User: The target is a ferritin family protein from Chloroflexota: MVSENEKTLEGLRVAVQMEIDGKDFYLKASHESSNEMGRKLLESLSAEEDLHRQKFEQIYQTLRQKKSWPNIKLESTGEQHLKTLFAQQVEKLGTGITALTTELEAVDTAMDMENKSYDFYKARSRTATFAAEKDFYEAVAAEETVHHQLLRDYYDYLKDPVQWFAQKEHPSLDGG

The starting binder is: MTKKEKKELVKELKKELKKRYPNADPDDLYSAFIAIEMRVNFGTKKDPTKEDGLEILEEAIKLVFN

In silico complex, binder last:
Amino acid sequence: MVSENEKTLEGLRVAVQMEIDGKDFYLKASHESSNEMGRKLLESLSAEEDLHRQKFEQIYQTLRQKKSWPNIKLESTGEQHLKTLFAQQVEKLGTGITALTTELEAVDTAMDMENKSYDFYKARSRTATFAAEKDFYEAVAAEETVHHQLLRDYYDYLKDPVQWFAQKEHPSLDGG
Amino acid sequence: MTKKEKKELVKELKKELKKRYPNADPDDLYSAFIAIEMRVNFGTKKDPTKEDGLEILEEAIKLVFN
């Protein structure tokens, strides 16, 4: 029979691997991006995933040693960085951006990846043994929502920059 | 490997996992399924082979059951 502590460690091992896979996906996608904006955004997302991996690894090692979830928090500076970077690049490029079909596909895949990560972390939160565990998984899930929103905005911008600007000026007028 | 082929590979690996662990805790199965899905769909290997699939399955088993 798997102990409560072993199930908690199991979840952390899966979380660490998911963050490694996500980091590597974003880094590869950044190297394959056809534009400077994509390279910067995807590289920043890769770095965000690696920060998650570092925190999960730290928690894993502490839990093994001390048999309790440490008081480790996510810092919320990544959302601000990503939003600032996105806004700066849109201002620089306006409607002049072009993207390869392969980049649109990679961003679409990334959105699916973020949804699956979100679902996993929400599931871990619901079955959490420690209060701090629940809070940490909720915080990571919230950051995955931020990543998904950024990716959606980037996807829409790449796909039709003119329409993207039109929607920003009149967000309730676009029926389709 | 196409999106359809990846979906079929994932389905095949999930089936094999269930065969090996027919009495596993549903939460453990879910965790292993996620590890498989993530590696097949989002892993760095662009075109996973059938042999890559078996490796992915063994890695997921190790993460969850070992």

Model: Every structure and binding outcome here comes from prediction, and none has been measured.

User: The first trial changes the binder's arginine 39 to leucine and phenylalanine 42 to aspartate, both in helix 2. Arg39 forms a salt bridge with target Asp21, while Phe42 packs against target Thr109, Asp112, Met113 and Lys116. Is that tolerated without losing affinity?

Model: No, predicted affinity falls, and no reliable pose emerges. Losing a charge pair could hurt, as could putting an acid beside target Asp112.

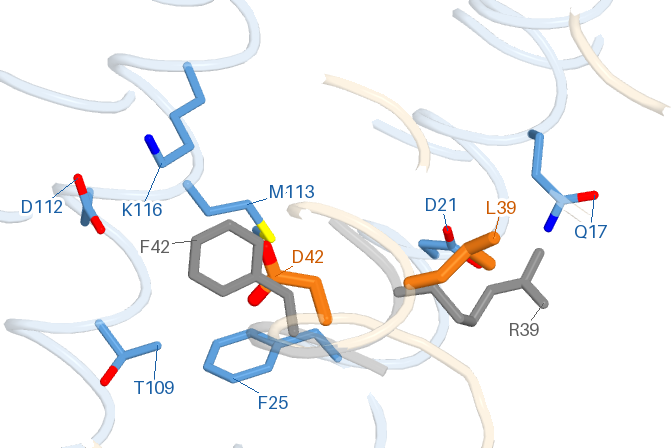
Arginine 39 to leucine and phenylalanine 42 to aspartate, overlaid on the earlier pose near target Asp21 and Met113, with old side chains gray, new ones orange and target residues blue. In every panel, a dashed line is a polar contact in that particular model; only those that persist from model to model count as bonds in the text.

User: Do phenylalanine 42 to tyrosine and valine 64 to glutamate make the binder stickier? Val64, in helix 3, rests against target Glu10.

Model: No, it is predicted to be less sticky, with an uncertain pose. Target Glu10 may repel the new acid, or tyrosine's hydroxyl may fit poorly.

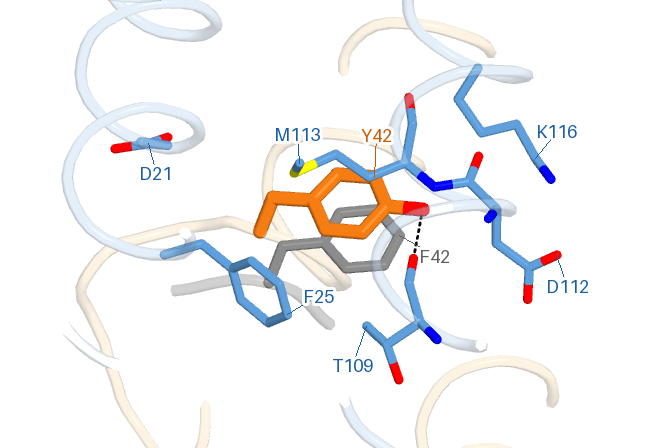
Phenylalanine 42 to tyrosine, near target Met113 and Lys116.

User: How do valine 64 to isoleucine and asparagine 66 to tyrosine alter recognition? The terminal Asn66 only grazes target Arg13.

Model: Predicted recognition is about unchanged, so the starting design remains the current lead. The pose is too doubtful to explain why.

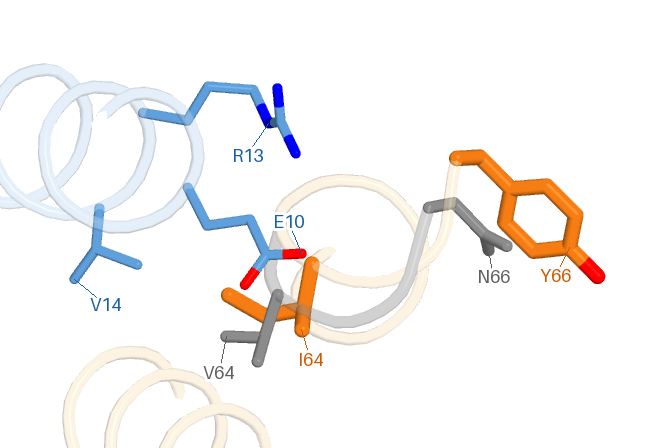
Valine 64 to isoleucine and asparagine 66 to tyrosine, near target Glu10 and Arg13.

User: Consider glutamate 37 to asparagine and methionine 38 to glutamine, in helix 2. Glu37 pairs with target Lys116, and Met38 touches target Met18 and Met113. Is binding raised, lowered or preserved?

Model: Lowered, by prediction, with no dependable pose. A polar amide may be a poor partner for two greasy methionines.

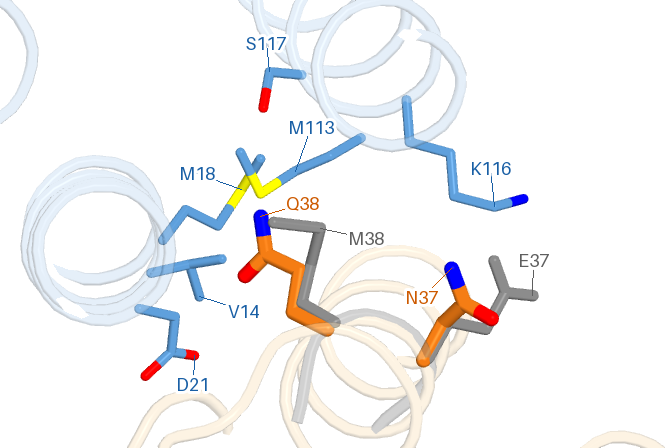
Glutamate 37 to asparagine and methionine 38 to glutamine, overlaid near target Met18 and Lys116.

User: Loop residue Asp25 pairs with target Lys7. Leu63, in helix 3, lies against target Arg13 and Gln17, and its backbone hydrogen-bonds to that arginine. Is aspartate 25 to asparagine with leucine 63 to valine better, worse or a tie?

Model: Worse, as modelled, and the placement is unclear. Removing the charge or shortening the leucine could be responsible.

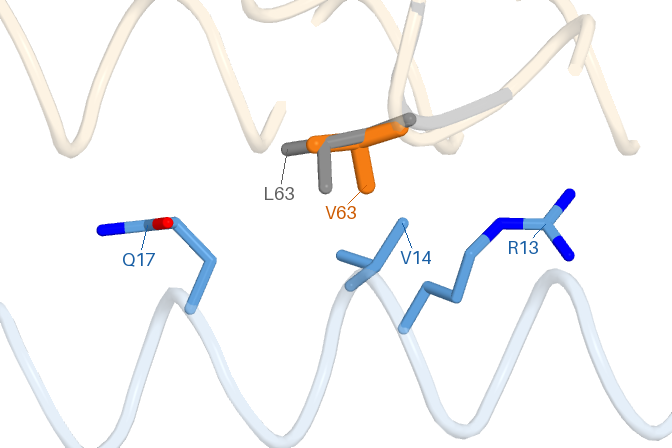
Leucine 63 to valine, overlaid near target Arg13 and Gln17.

User: Ser31, in helix 2, brushes target Glu10, Val14 and Phe120. True or false: serine 31 to glutamate with phenylalanine 42 to methionine weakens binding.

Model: True, predicted binding is weaker, without a trustworthy pose. Glutamate may clash in charge with target Glu10, and methionine lacks the flat ring.

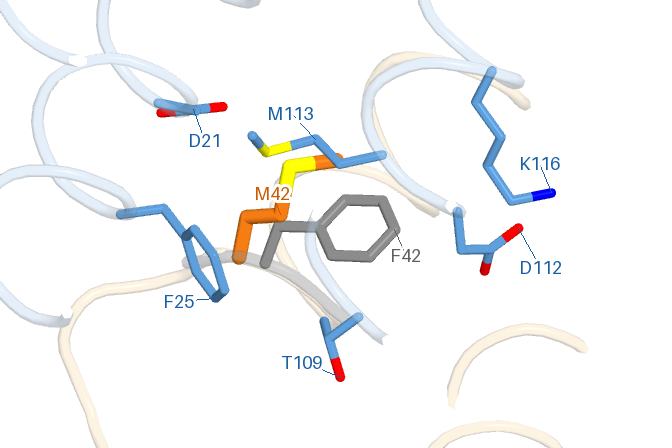
Phenylalanine 42 to methionine, overlaid near target Met113 and Lys116.

User: Are tyrosine 30 to arginine and glutamate 37 to isoleucine tolerated? Tyr30, in helix 2, skims target Asp119, Phe120 and Ala123.

Model: Yes, predicted affinity is about the same, though the pose is uncertain. Glu37's salt bridge may be dispensable, unless the arginine compensates.

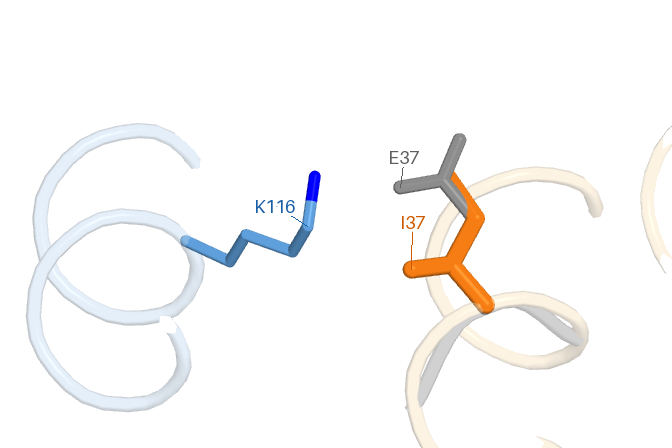
Glutamate 37 to isoleucine, overlaid near target Lys116.

User: Do tyrosine 30 to phenylalanine and serine 31 to methionine, both replacing light contacts, make it stickier?

Model: Yes, far stickier in the prediction, and this becomes the current lead. Met31 packs against target Gly11, Val14, Phe120 and Arg124, while Phe30 makes no consistent contact. Methionine probably fills a largely hydrophobic patch that serine hardly reached, though the changes are not separated. The gain comes despite Glu37 losing its salt bridge and Met38 losing target Met113.

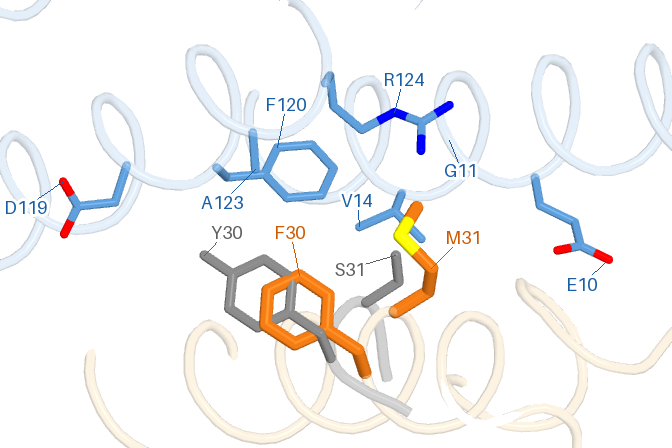
Tyrosine 30 to phenylalanine and serine 31 to methionine, near target Val14 and Phe120.

User: How do phenylalanine 42 to histidine and leucine 63 to valine alter recognition? Both old residues retain their original contacts.

Model: Predicted recognition worsens sharply, and no firm pose remains. A smaller, polar ring and a shorter aliphatic side chain may both pack less well.

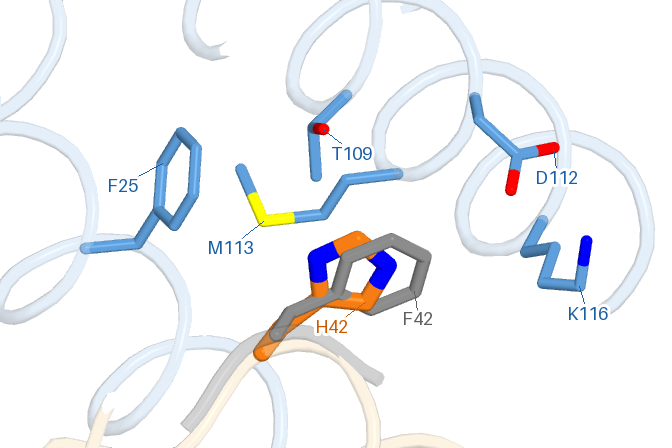
Phenylalanine 42 to histidine, overlaid near target Met113 and Lys116.

User: Consider aspartate 25 to tyrosine and methionine 31 to leucine, replacing the partners of target Lys7 and the Val14 patch. What happens to binding?

Model: It is predicted to drop. Tyr25 only grazes target Lys7, and Leu31 touches target Glu10, Gly11, Val14 and Phe120 but misses Arg124. Met38 gains target Lys116, while binder Lys3 loses its salt bridge to target Asp108. The lost charge pairs or leucine's shorter reach may explain it.

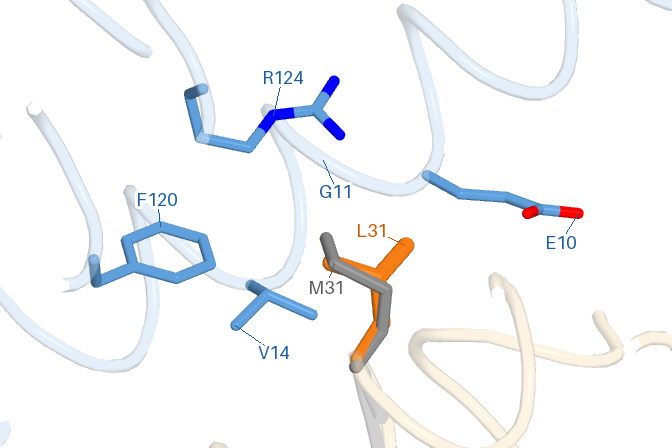
Methionine 31 to leucine, near target Val14, Phe120 and Arg124.

User: Arg39 still pairs with target Asp21, and Val64 now just brushes target Glu10, Arg13 and Val14. Is arginine 39 to histidine with valine 64 to lysine better, worse or a tie?

Model: Far worse, by prediction, with no reliable pose. Histidine is short and mostly neutral, so it probably cannot sustain the salt bridge.

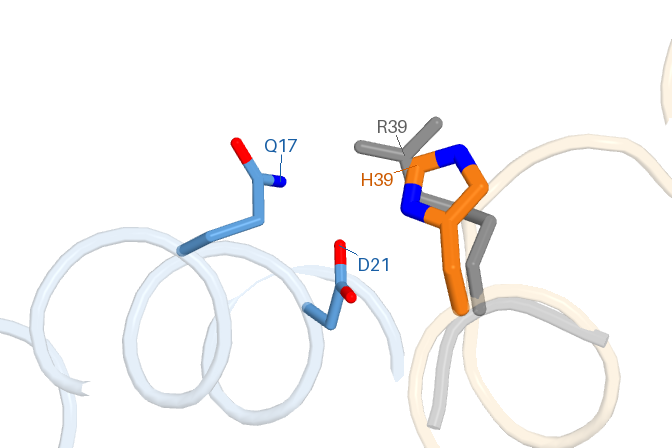
Arginine 39 to histidine, near target Gln17 and Asp21.

User: Lys6, in the binder's helix 1, has no lasting target contact. True or false: lysine 6 to arginine with arginine 39 to lysine weakens binding.

Model: False, predicted binding improves, making this the current lead. Lys39 keeps the packing and salt bridge with target Asp21, Arg6 makes no steady contact, and Glu37 pairs with target Lys116 again. A long, positive side chain seems to suit position 39, though why this pair of changes helps is unclear.

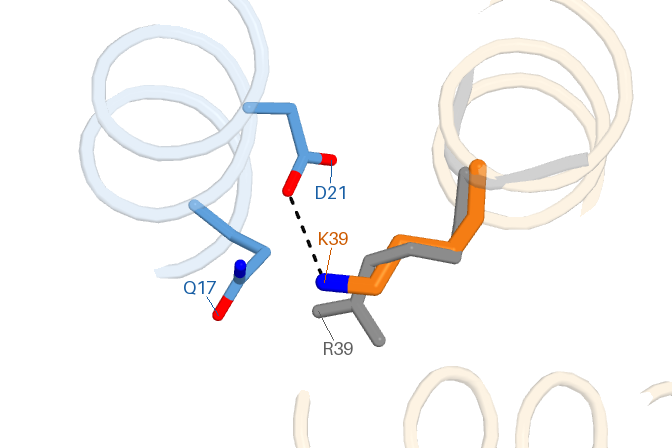
Arginine 39 to lysine, near target Gln17 and Asp21.

User: Are methionine 31 to phenylalanine and leucine 63 to threonine tolerated? Met31 now touches target Glu10 and Val14, and Leu63 still meets target Arg13 and Gln17.

Model: No, predicted affinity falls steeply. Phe31 adds target Gly11, Phe120 and Arg124. Thr63 keeps the backbone hydrogen bond but trades target Gln17 for Val14, and binder Val64 gains a backbone hydrogen bond to target Arg13. Meanwhile, Phe30 loses target Ala123 and Glu37 loses its salt bridge. The rigid ring may displace its neighbours, or threonine may be too small.

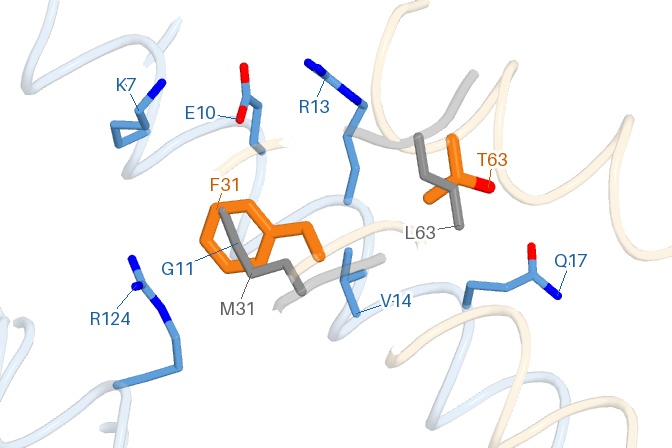
Methionine 31 to phenylalanine and leucine 63 to threonine, near target Arg13 and Val14.

User: Do isoleucine 34 to threonine and asparagine 41 to aspartate, in helix 2, make it stickier? Ile34 packs against target Met18 and Phe120, and Asn41 grazes target Thr109.

Model: Yes, it is predicted to be stickier and becomes the current lead. Both new residues keep the same partners, and Glu37 now also packs against target Lys116. The smaller threonine may let the helix settle closer, but the contacts don't establish a cause.

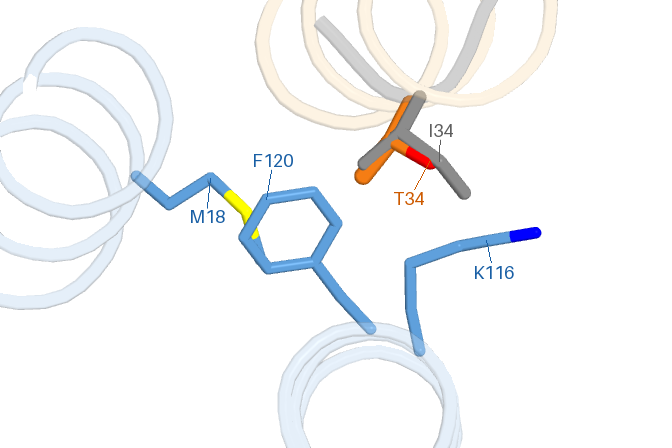
Isoleucine 34 to threonine, near target Met18 and Phe120.

User: How do phenylalanine 42 to alanine and glutamate 55 to lysine alter recognition? Phe42 still lies on the target's Met113 patch, while Glu55, in helix 3, has no steady contact.

Model: Predicted recognition is far worse, with an uncertain pose. Alanine's methyl group probably cannot cover the surface that the ring did.

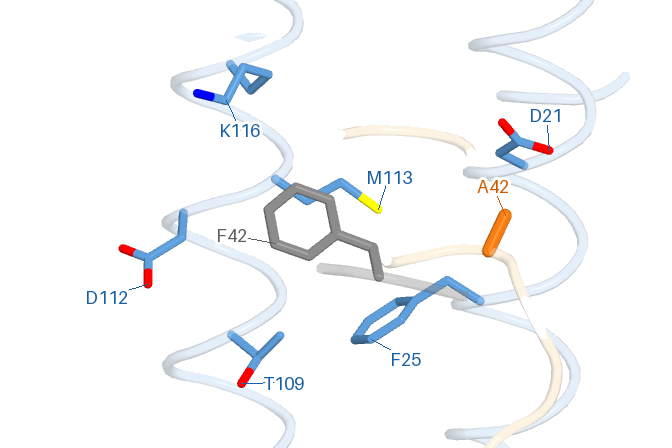
Phenylalanine 42 to alanine, overlaid near target Thr109 and Met113.

User: Consider phenylalanine 42 to alanine with glycine 53 to alanine, at a helix 3 position without lasting target contact. Is binding raised, lowered or preserved?

Model: Greatly lowered, as modelled, with no dependable pose. Alanine generally favors helices more than glycine does, but any such benefit falls short here.

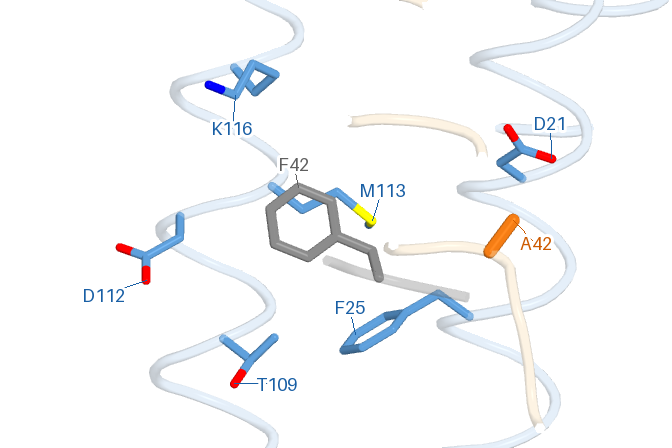
Phenylalanine 42 to alanine, overlaid near target Asp112 and Met113.

User: Is phenylalanine 42 to alanine with asparagine 66 to glutamine better, worse or a tie? Asn66 still only brushes target Arg13.

Model: Far worse in the prediction, and the placement is unresolved. The amide swap is mild, so the missing ring is the likelier cause.

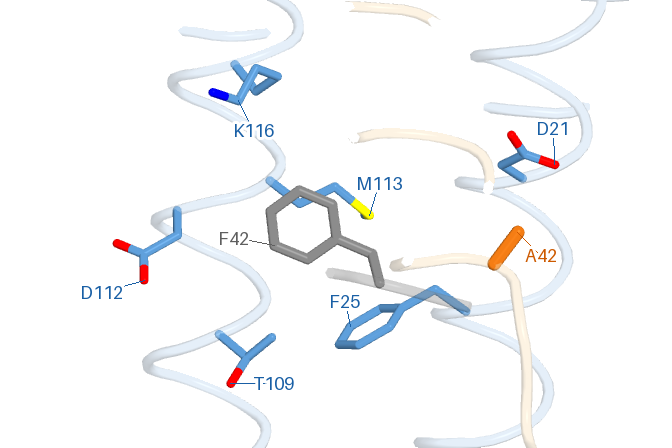
Phenylalanine 42 to alanine, overlaid near target Met113 and Lys116.

User: Loop residue Lys45 has no steady target contact. True or false: phenylalanine 42 to alanine with lysine 45 to aspartate weakens binding.

Model: True, predicted binding is much weaker, again without a firm pose. The same drop alongside different partner changes points strongly to the loss of Phe42.

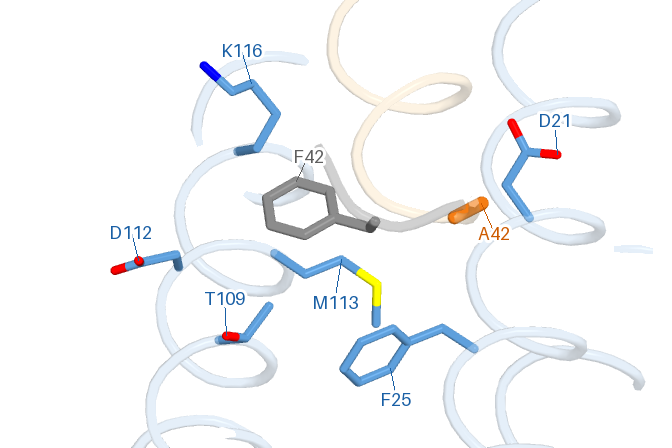
Phenylalanine 42 to alanine, overlaid near target Phe25 and Met113.

User: Which design is best overall, and what does this target want?

Model: The best carries lysine 6 to arginine, tyrosine 30 to phenylalanine, serine 31 to methionine, isoleucine 34 to threonine, arginine 39 to lysine and asparagine 41 to aspartate. It is predicted to bind far better than the start, with a confidently modelled interface.

Its sequence is: MTKKERKELVKELKKELKKRYPNADPDDLFMAFTAIEMKVDFGTKKDPTKEDGLEILEEAIKLVFN

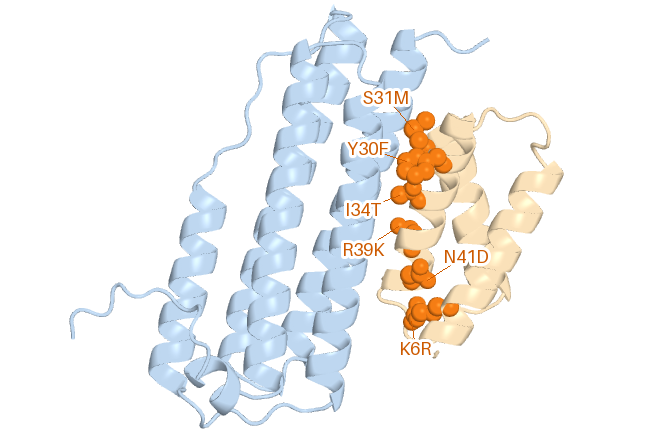
The final complex, with the target pale blue, the binder pale orange and changed side chains as orange spheres.

The predictions favor an interface centred on the binder's helix 2. They favor phenylalanine at 42 against the target's Met113 patch, and flexible, hydrophobic methionine at 31 by target Glu10 and Phe120. Phe30, the small Thr34 and Met38 extend the packing over target Ala123, Phe120 and Met18, while Leu63 rests on target Arg13 and Gln17.

Around this packing, they favor complementary charges: a long, positive residue at 39 for target Asp21, binder Asp25 and Asp28 for target Lys7, and binder Lys3 for target Asp108 and Asp112. Glu37's pairing with target Lys116 appears less essential.

They weigh against replacing Phe42, shortening Leu63, removing the charge at 25 or 39, making 38 polar, or adding acids at 31 or 64 near target Glu10. Because every change came paired with another, these preferences remain inferences, with the strongest evidence for keeping Phe42.